A minibinder for an HTH MarR-type domain-containing protein

The binder covers a largely helical surface of an HTH MarR-type domain-containing protein from unclassified Bacillota. A methionine-rich helix forms the center of the site, bordered by another helix, polar side chains and loops carrying proline and leucine. All structures and shifts in binding described here come from computation, with none measured in an experiment.

Target sequence: MFHRFHTDKDTEVIHRFMHNFKPRPRQSDLRPSEIMVLMMISHFVDQNKSSPFPSQISKALNLSRPAITPILNQLEKMGYITRQFDPIDRRKTRIVIQDKAMEAFRANCNMYQKQIDLLKEQMQDDFVLLLELMEKANTLLSNQTKENTDEESI

Starting binder sequence: SEEEKQAESVLKLLKSFKKKIKKKGDSEENKAAVSALSEMESVVEEALENDEPISYVLFQIFEILKRAYKKNEKAYALLEGFIQELFSLFI

Folding the sequences together gives this model.
Amino acid sequence: MFHRFHTDKDTEVIHRFMHNFKPRPRQSDLRPSEIMVLMMISHFVDQNKSSPFPSQISKALNLSRPAITPILNQLEKMGYITRQFDPIDRRKTRIVIQDKAMEAFRANCNMYQKQIDLLKEQMQDDFVLLLELMEKANTLLSNQTKENTDEESI
Amino acid sequence: SEEEKQAESVLKLLKSFKKKIKKKGDSEENKAAVSALSEMESVVEEALENDEPISYVLFQIFEILKRAYKKNEKAYALLEGFIQELFSLFI
Repeated sequence: MFHRFHTDKDTEVIHRFMHNFKPRPRQSDLRPSEIMVLMMISHFVDQNKSSPFPSQISKALNLSRPAITPILNQLEKMGYITRQFDPIDRRKTRIVIQDKAMEAFRANCNMYQKQIDLLKEQMQDDFVLLLELMEKANTLLSNQTKENTDEESI
Repeated sequence: SEEEKQAESVLKLLKSFKKKIKKKGDSEENKAAVSALSEMESVVEEALENDEPISYVLFQIFEILKRAYKKNEKAYALLEGFIQELFSLFI
């Protein structure tokens, strides 16, 4: 006669929750090189408080202008950036990041927020209780880890 | 897989740059840059274990770079070469 261990059921529930709750962005419609160009534009704006020229992007990434241009064209086609004439030298264009890019950054960098929003909406007060119970468990596990580093019990 | 090979290449690059910066000494900017690179290593290692897409890895790396700039602009400057070599892996 076989015994079933309670830990098998408990482990399965915990593992499924961790797997389902783990941040997994939907597959990006951006290629890796497009992600990096877009993120560099965003970083340039943060550093300089102004939108970059294409040459500044190519210098930052150590790329030629011909290599960067198709990436910028695709990003513009997808709506992540626009080209706008520079107000000082209208022969030049600045690369202006769009709200669609900021939404993509948020979605890919804070993946828990989508899952949190789903659970809040669907579980309501039960989600509040879940968080309270998780915090109680976190406290117990943290204390137990500290105590269990001493293996002096027999 | 091609994404697994890309993630492994990123990890190798991170370890190489961390070693380079450690050789420069223990300045505050060097420590901050090493800390950022270590955080990125953890992201890549988790991604390899859990078969996460390379796009997730790149977004997380750039978030870490953004935080590093806010904390210590000199630490970020030490990472510019890393950014350039990282990009070259995908072109």

The starting design, which serves as the current lead until a variant surpasses it, meets the target mainly through its third and fourth helices.

The first variant carries p.Pro53Val, at a binder loop residue that rests on target Pro25. The modelled interface is essentially unchanged, and proline stays. Valine only grazes target Pro25 and Gln27.

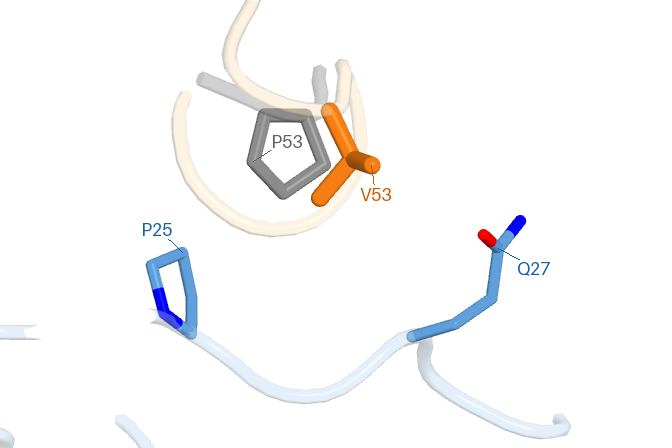
The p.Pro53Val edit near target Pro25 and Gln27, with the old side chain gray, the new one orange and target residues blue. In every panel, a dashed line is a polar contact in that particular model; the discussion ignores those that don't recur across predictions.

In the binder's third helix, p.Phe62Gln replaces a ring lying against target Met36 and Met39. The modelled interface deteriorates, so the edit is dropped. Glutamine keeps only Met39, and binder Phe59 loses its own contact with that methionine. A polar amide probably covers these greasy side chains less well than a ring does.

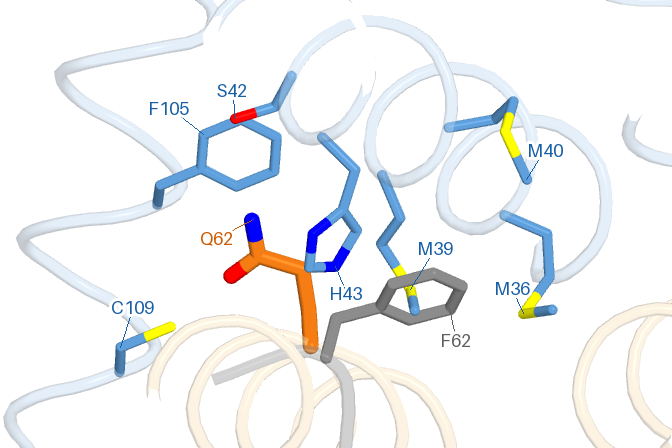
The p.Phe62Gln edit beside target Met36, Met39 and Met40.

The next variant pairs p.Phe62Glu, at the same methionine-facing position, with p.Tyr69Gln, where the binder's tyrosine touches target His43 and Gln47. A large deterioration of the modelled interface rules out the pair. Both new residues hydrogen-bond to His43, and Glu62 touches target Met39 and Phe105, but their positions lose Met36 and Gln47. The new bonds seem a poor exchange for aromatic packing, though neither edit can be blamed alone.

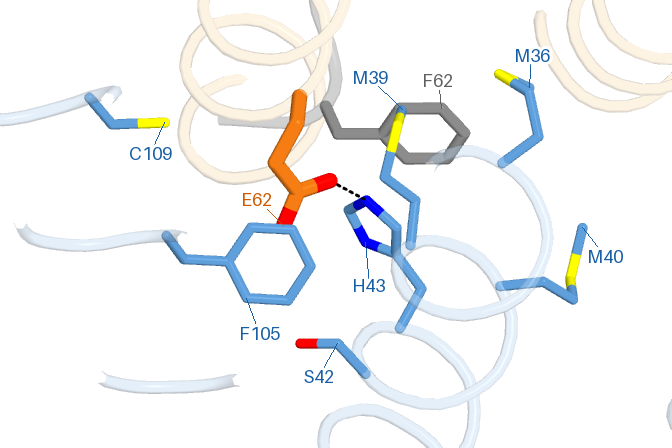
The p.Phe62Glu edit among target Met36, Met39, His43 and Phe105.

In the fourth helix, p.Ile83Ala and p.Phe90Gly cut back binder residues that meet target Met40 and Pro32, respectively. The modelled interface deteriorates sharply, and both are discarded. No reliable bound arrangement emerges. Lost nonpolar surface and glycine's tendency to loosen a helix are both plausible causes.

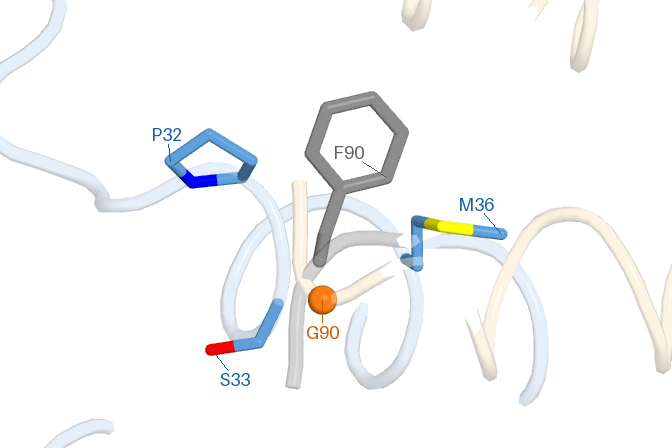
The p.Phe90Gly edit, overlaid on the earlier design's pose near target Pro32, Ser33 and Met36.

The edit p.Phe59Arg changes a binder ring surrounded by target Ile35, Met39, Phe105, Asn108 and Cys109. Here the modelled interface deteriorates greatly, and phenylalanine remains. The binder cannot be placed with confidence, perhaps because a charge is costly to bury in this mostly nonpolar pocket.

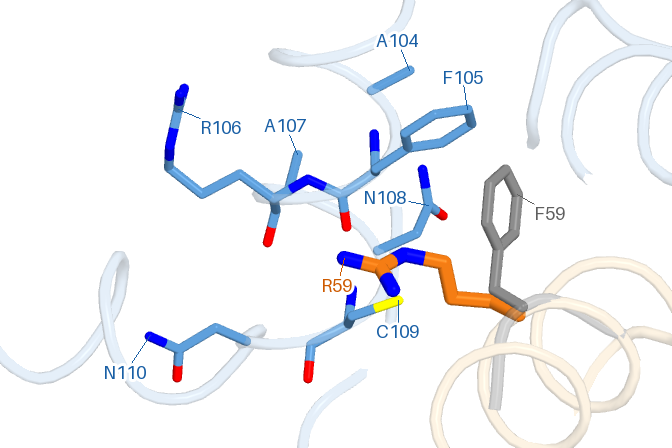
The p.Phe59Arg edit, superimposed on the earlier pose beside target Phe105, Asn108 and Cys109.

Together, p.Phe62Asp and p.Phe90Arg replace the binder ring on target Met36 and Met39 and the one on target Pro32. The result is severe deterioration of the modelled interface, and neither is kept. The prediction settles on no dependable pose, which suggests that charges suit at least one of these nonpolar patches poorly.

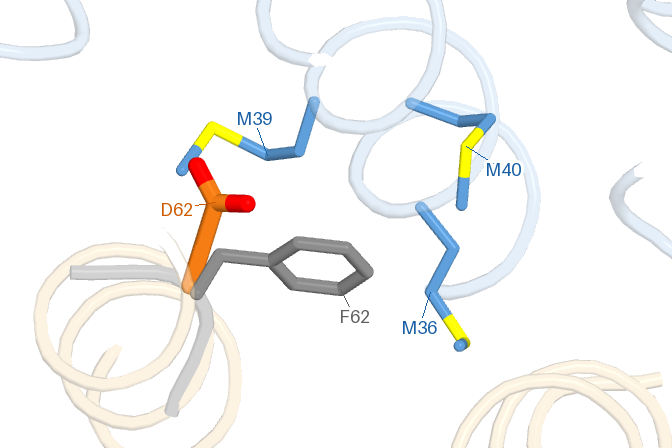
The p.Phe62Asp edit, laid over the earlier pose with target Met36, Met39 and Met40.

Another variant combines p.Tyr56Glu and p.Ile91Phe. Binder Tyr56 leans on target Pro25, while the terminal Ile91 just brushes target Ser33 and Leu63. The modelled interface deteriorates markedly, leaving the current lead in place. Glu56 gains a salt bridge and a backbone hydrogen bond with target Arg26, and Phe91 reaches target Leu63 and Ile71. However, binder Phe62 loses target Met36, and binder Lys66 loses its salt bridge to target Asp46. Gains at the edges may come at the expense of the central fit.

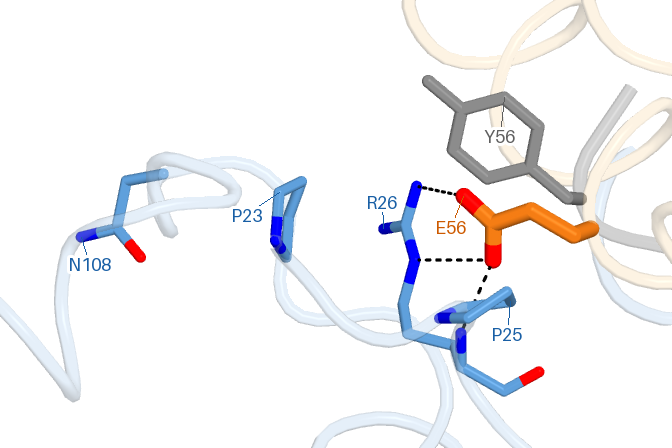
The p.Tyr56Glu edit near target Pro23, Pro25 and Arg26.

With p.Pro53Ala, the binder proline on target Pro25 changes again. The modelled interface holds about level, and the edit is not adopted. Alanine scarcely reaches target Pro25 and Arg26, and binder Tyr56 slips off Pro25, so these particular contacts appear to contribute little.

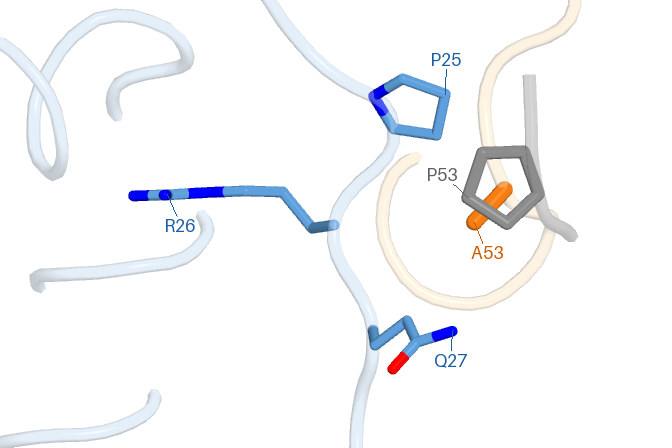
The p.Pro53Ala edit alongside target Pro25, Arg26 and Gln27.

The edit p.Glu63Lys reverses the charge of a third-helix binder residue touching target Cys109. The modelled interface improves, and this variant becomes the current lead. Lysine retains Cys109, while binder Ile91 settles against target Leu63. A more favorable charge balance is possible, but the contacts offer no clear explanation.

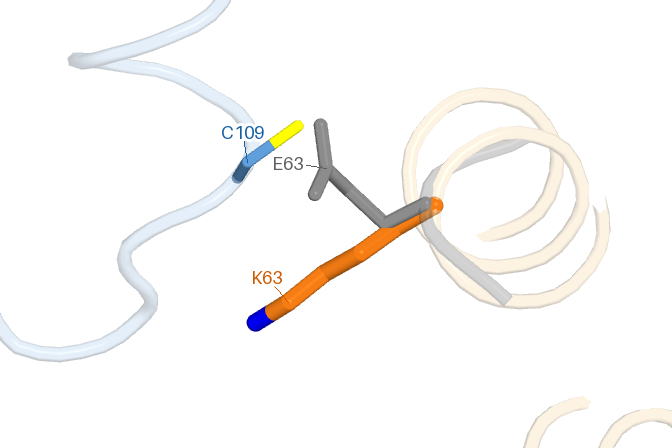
The p.Glu63Lys edit next to target Cys109.

At the binder's C-terminus, p.Phe90Glu and p.Ile91Glu alter a phenylalanine now touching target Pro32 and Met36 and an isoleucine on target Leu63. The modelled interface deteriorates heavily, and the pair is set aside. No trustworthy pose results; adjacent carboxylates are probably a poor match for these nonpolar partners.

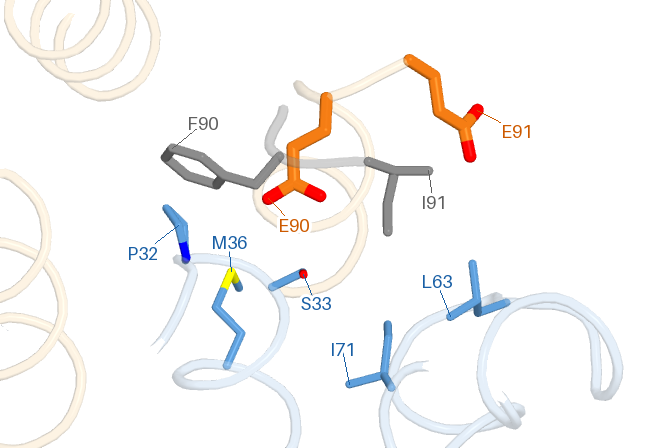
The p.Phe90Glu and p.Ile91Glu edits, overlaid on the earlier pose near target Pro32, Met36 and Leu63.

Next come p.Gln84Ser and p.Phe90Tyr. Binder Gln84 hydrogen-bonds to the backbone of target Ala60 and lies against Leu61 and Asn62, while Phe90 covers target Pro32 and Met36. Deterioration of the modelled interface is again large, and neither edit survives. The binder's placement is uncertain. Serine may be too short to reach, or the tyrosine hydroxyl awkward to bury.

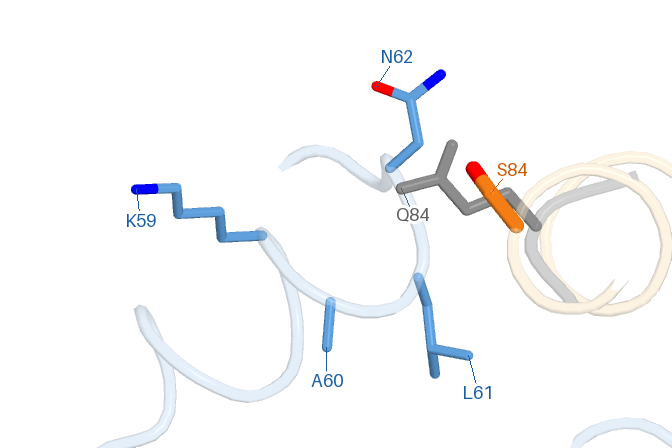
The p.Gln84Ser edit, superimposed on the earlier pose by target Ala60, Leu61 and Asn62.

The edits p.Phe87Ala and p.Ile91Gln replace a binder ring touching target Ser33, Met36, Val37, Leu61 and Leu63, and the isoleucine on Leu63. The modelled interface improves, and both join Lys63 in the current lead. Ala87 keeps only Leu61, and Gln91 keeps Leu63. Elsewhere, binder Leu58, Phe59 and Lys63 gain target Ile35, Ala104 and Phe105, respectively, although some packing on target Pro25 and Met36 disappears. Removing bulk may let the third helix seat differently, but neither edit is tested alone.

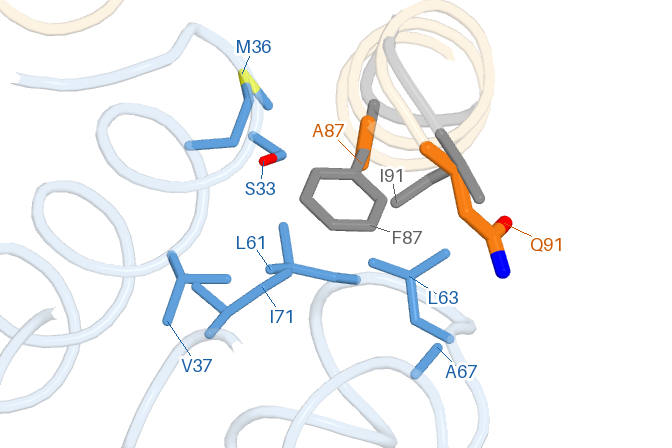
The p.Phe87Ala and p.Ile91Gln edits with target Ser33, Met36, Val37, Leu61 and Leu63.

The following variant has p.Tyr76Ile, where the binder's tyrosine touches and hydrogen-bonds to target His43, and p.Leu86Tyr, where its leucine meets target Met36. The modelled interface deteriorates steeply, so both are rejected. Each position keeps its partner, but the hydrogen bond vanishes. Despite new contacts around the binder's loop, Phe59 loses target Met39 and Ala104, and Phe62 loses target Met36, suggesting disturbed central packing.

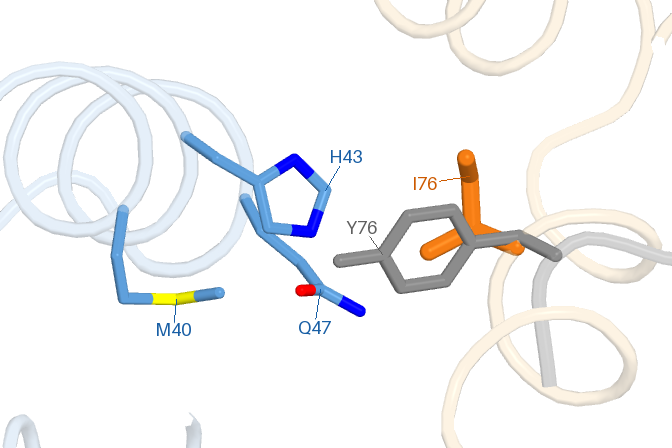
The p.Tyr76Ile edit near target Met40, His43 and Gln47.

The edit p.Phe17Tyr, at a first-helix binder position without lasting target contact, accompanies p.Lys66Arg, where lysine hydrogen-bonds to target Ser42 and pairs with Asp46. Little changes in the modelled interface, and the current lead stands. Tyr17 likewise has no steady partner. Arginine gives up the Ser42 bond but preserves the salt bridge, so either positive side chain seems acceptable.

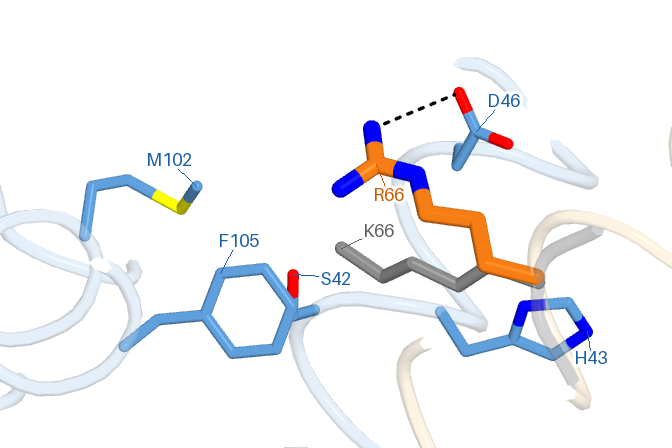
The p.Lys66Arg edit beside target Ser42 and Asp46.

With p.Phe59Met and p.Gln91Arg, the edits fall on the binder ring among target Ile35, Met39, Ala104, Phe105 and Asn108, and on the glutamine at target Leu63. The modelled interface deteriorates, and neither is carried forward. Arg91 still touches Leu63, but Met59 retains only Ile35 and Asn108, and binder Ile83 loses target Met40. Methionine may fill the pocket less fully, although arginine could share responsibility.

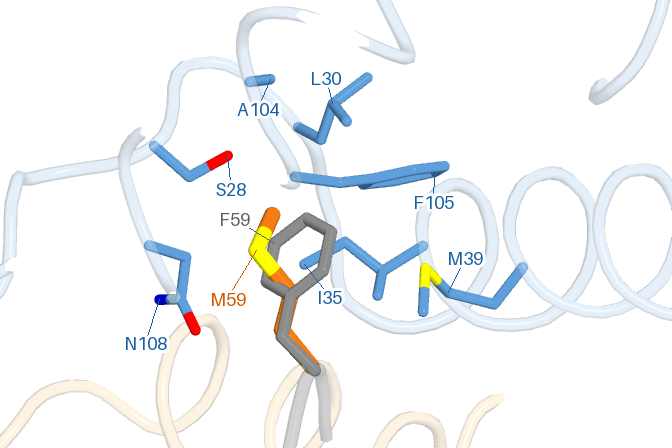
The p.Phe59Met edit among target Ile35, Met39, Ala104, Phe105 and Asn108.

The pair p.Glu46Gln and p.Glu52Tyr changes a second-helix binder residue with no persistent target contact and a loop residue that skims target Met111. The modelled interface improves, and the current lead takes both. Gln46 still lacks a steady partner, whereas Tyr52 lies against target Pro23, Pro25 and Met111. Nearby, binder Ser55 gains a hydrogen bond to the backbone of target Ser28, and binder Pro53 and Tyr56 pick up target Gln27 and Pro25. Aromatic rings stack well on prolines, a plausible explanation, though removing negative charge may also help.

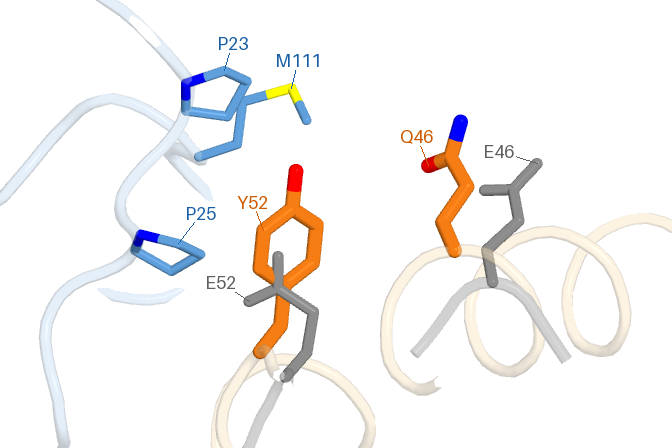
The p.Glu52Tyr and p.Glu46Gln edits, shown with target Pro23, Pro25 and Met111.

On its own, p.Gln84Arg replaces the binder glutamine that bonds to the backbone of target Ala60 and touches Leu61 and Asn62. The modelled interface stays much the same, and glutamine is retained. Arginine keeps the packing without the hydrogen bond, implying that the bond is dispensable when a long side chain remains.

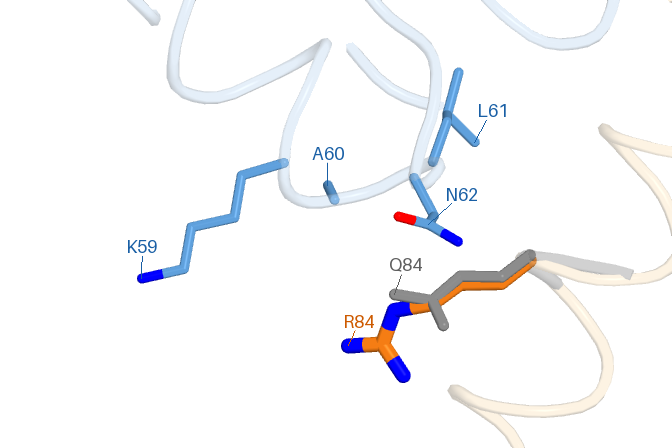
The p.Gln84Arg edit near target Ala60, Leu61 and Asn62.

In the binder's first helix, p.Glu3Asn changes a residue in glancing contact with target Gln27. There is no appreciable shift in the modelled interface, and the edit is left out. Asparagine makes no sustained contact, as fits a peripheral position.

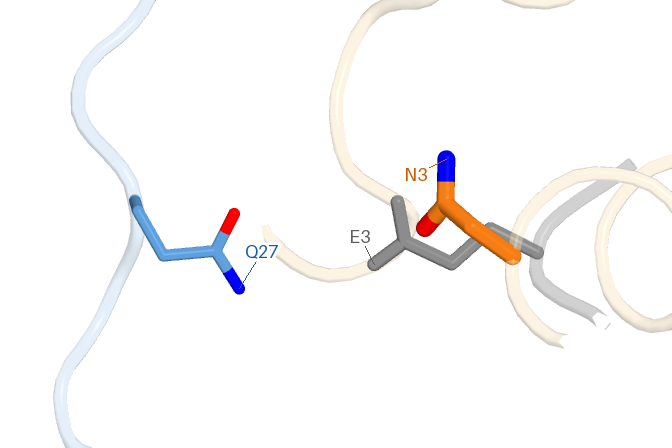
The p.Glu3Asn edit with target Gln27.

The best design overall carries p.Glu46Gln, p.Glu52Tyr, p.Glu63Lys, p.Phe87Ala and p.Ile91Gln. Its modelled interface improves greatly on the starting one and is predicted with confidence.

Final binder sequence: SEEEKQAESVLKLLKSFKKKIKKKGDSEENKAAVSALSEMESVVEQALENDYPISYVLFQIFKILKRAYKKNEKAYALLEGFIQELASLFQ

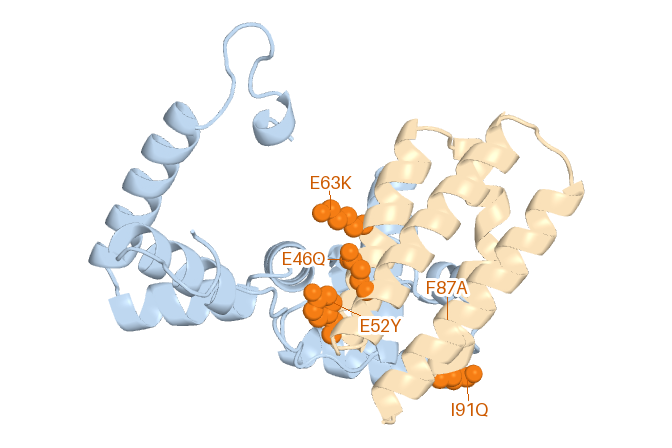
The whole final complex, with the target pale blue, the binder pale orange and side chains that differ from the start as orange spheres.

The predictions favor a nonpolar center, with binder Phe59 in the pocket formed by target Ile35, Met39 and Phe105, and binder Phe62 on the target's methionines. Single edits support both rings. Paired edits suggest also preserving binder Ile83, Leu86 and Phe90 against target Met40, Met36 and Pro32, and binder Tyr69 and Tyr76 at target His43.

Around that center, the favored binder has lysine at 63, a positive side chain at 66 facing target Asp46, and probably a long side chain at 84. It places Tyr52 on the target's proline-bearing loop, in combination with Gln46, and uses a small Ala87 together with Gln91. Binder positions 3 and 53 tolerate the replacements tried. The predictions argue against charged or polar substitutes for the central rings, and against adding contacts at the rim while losing packing on target Met36 and Met39.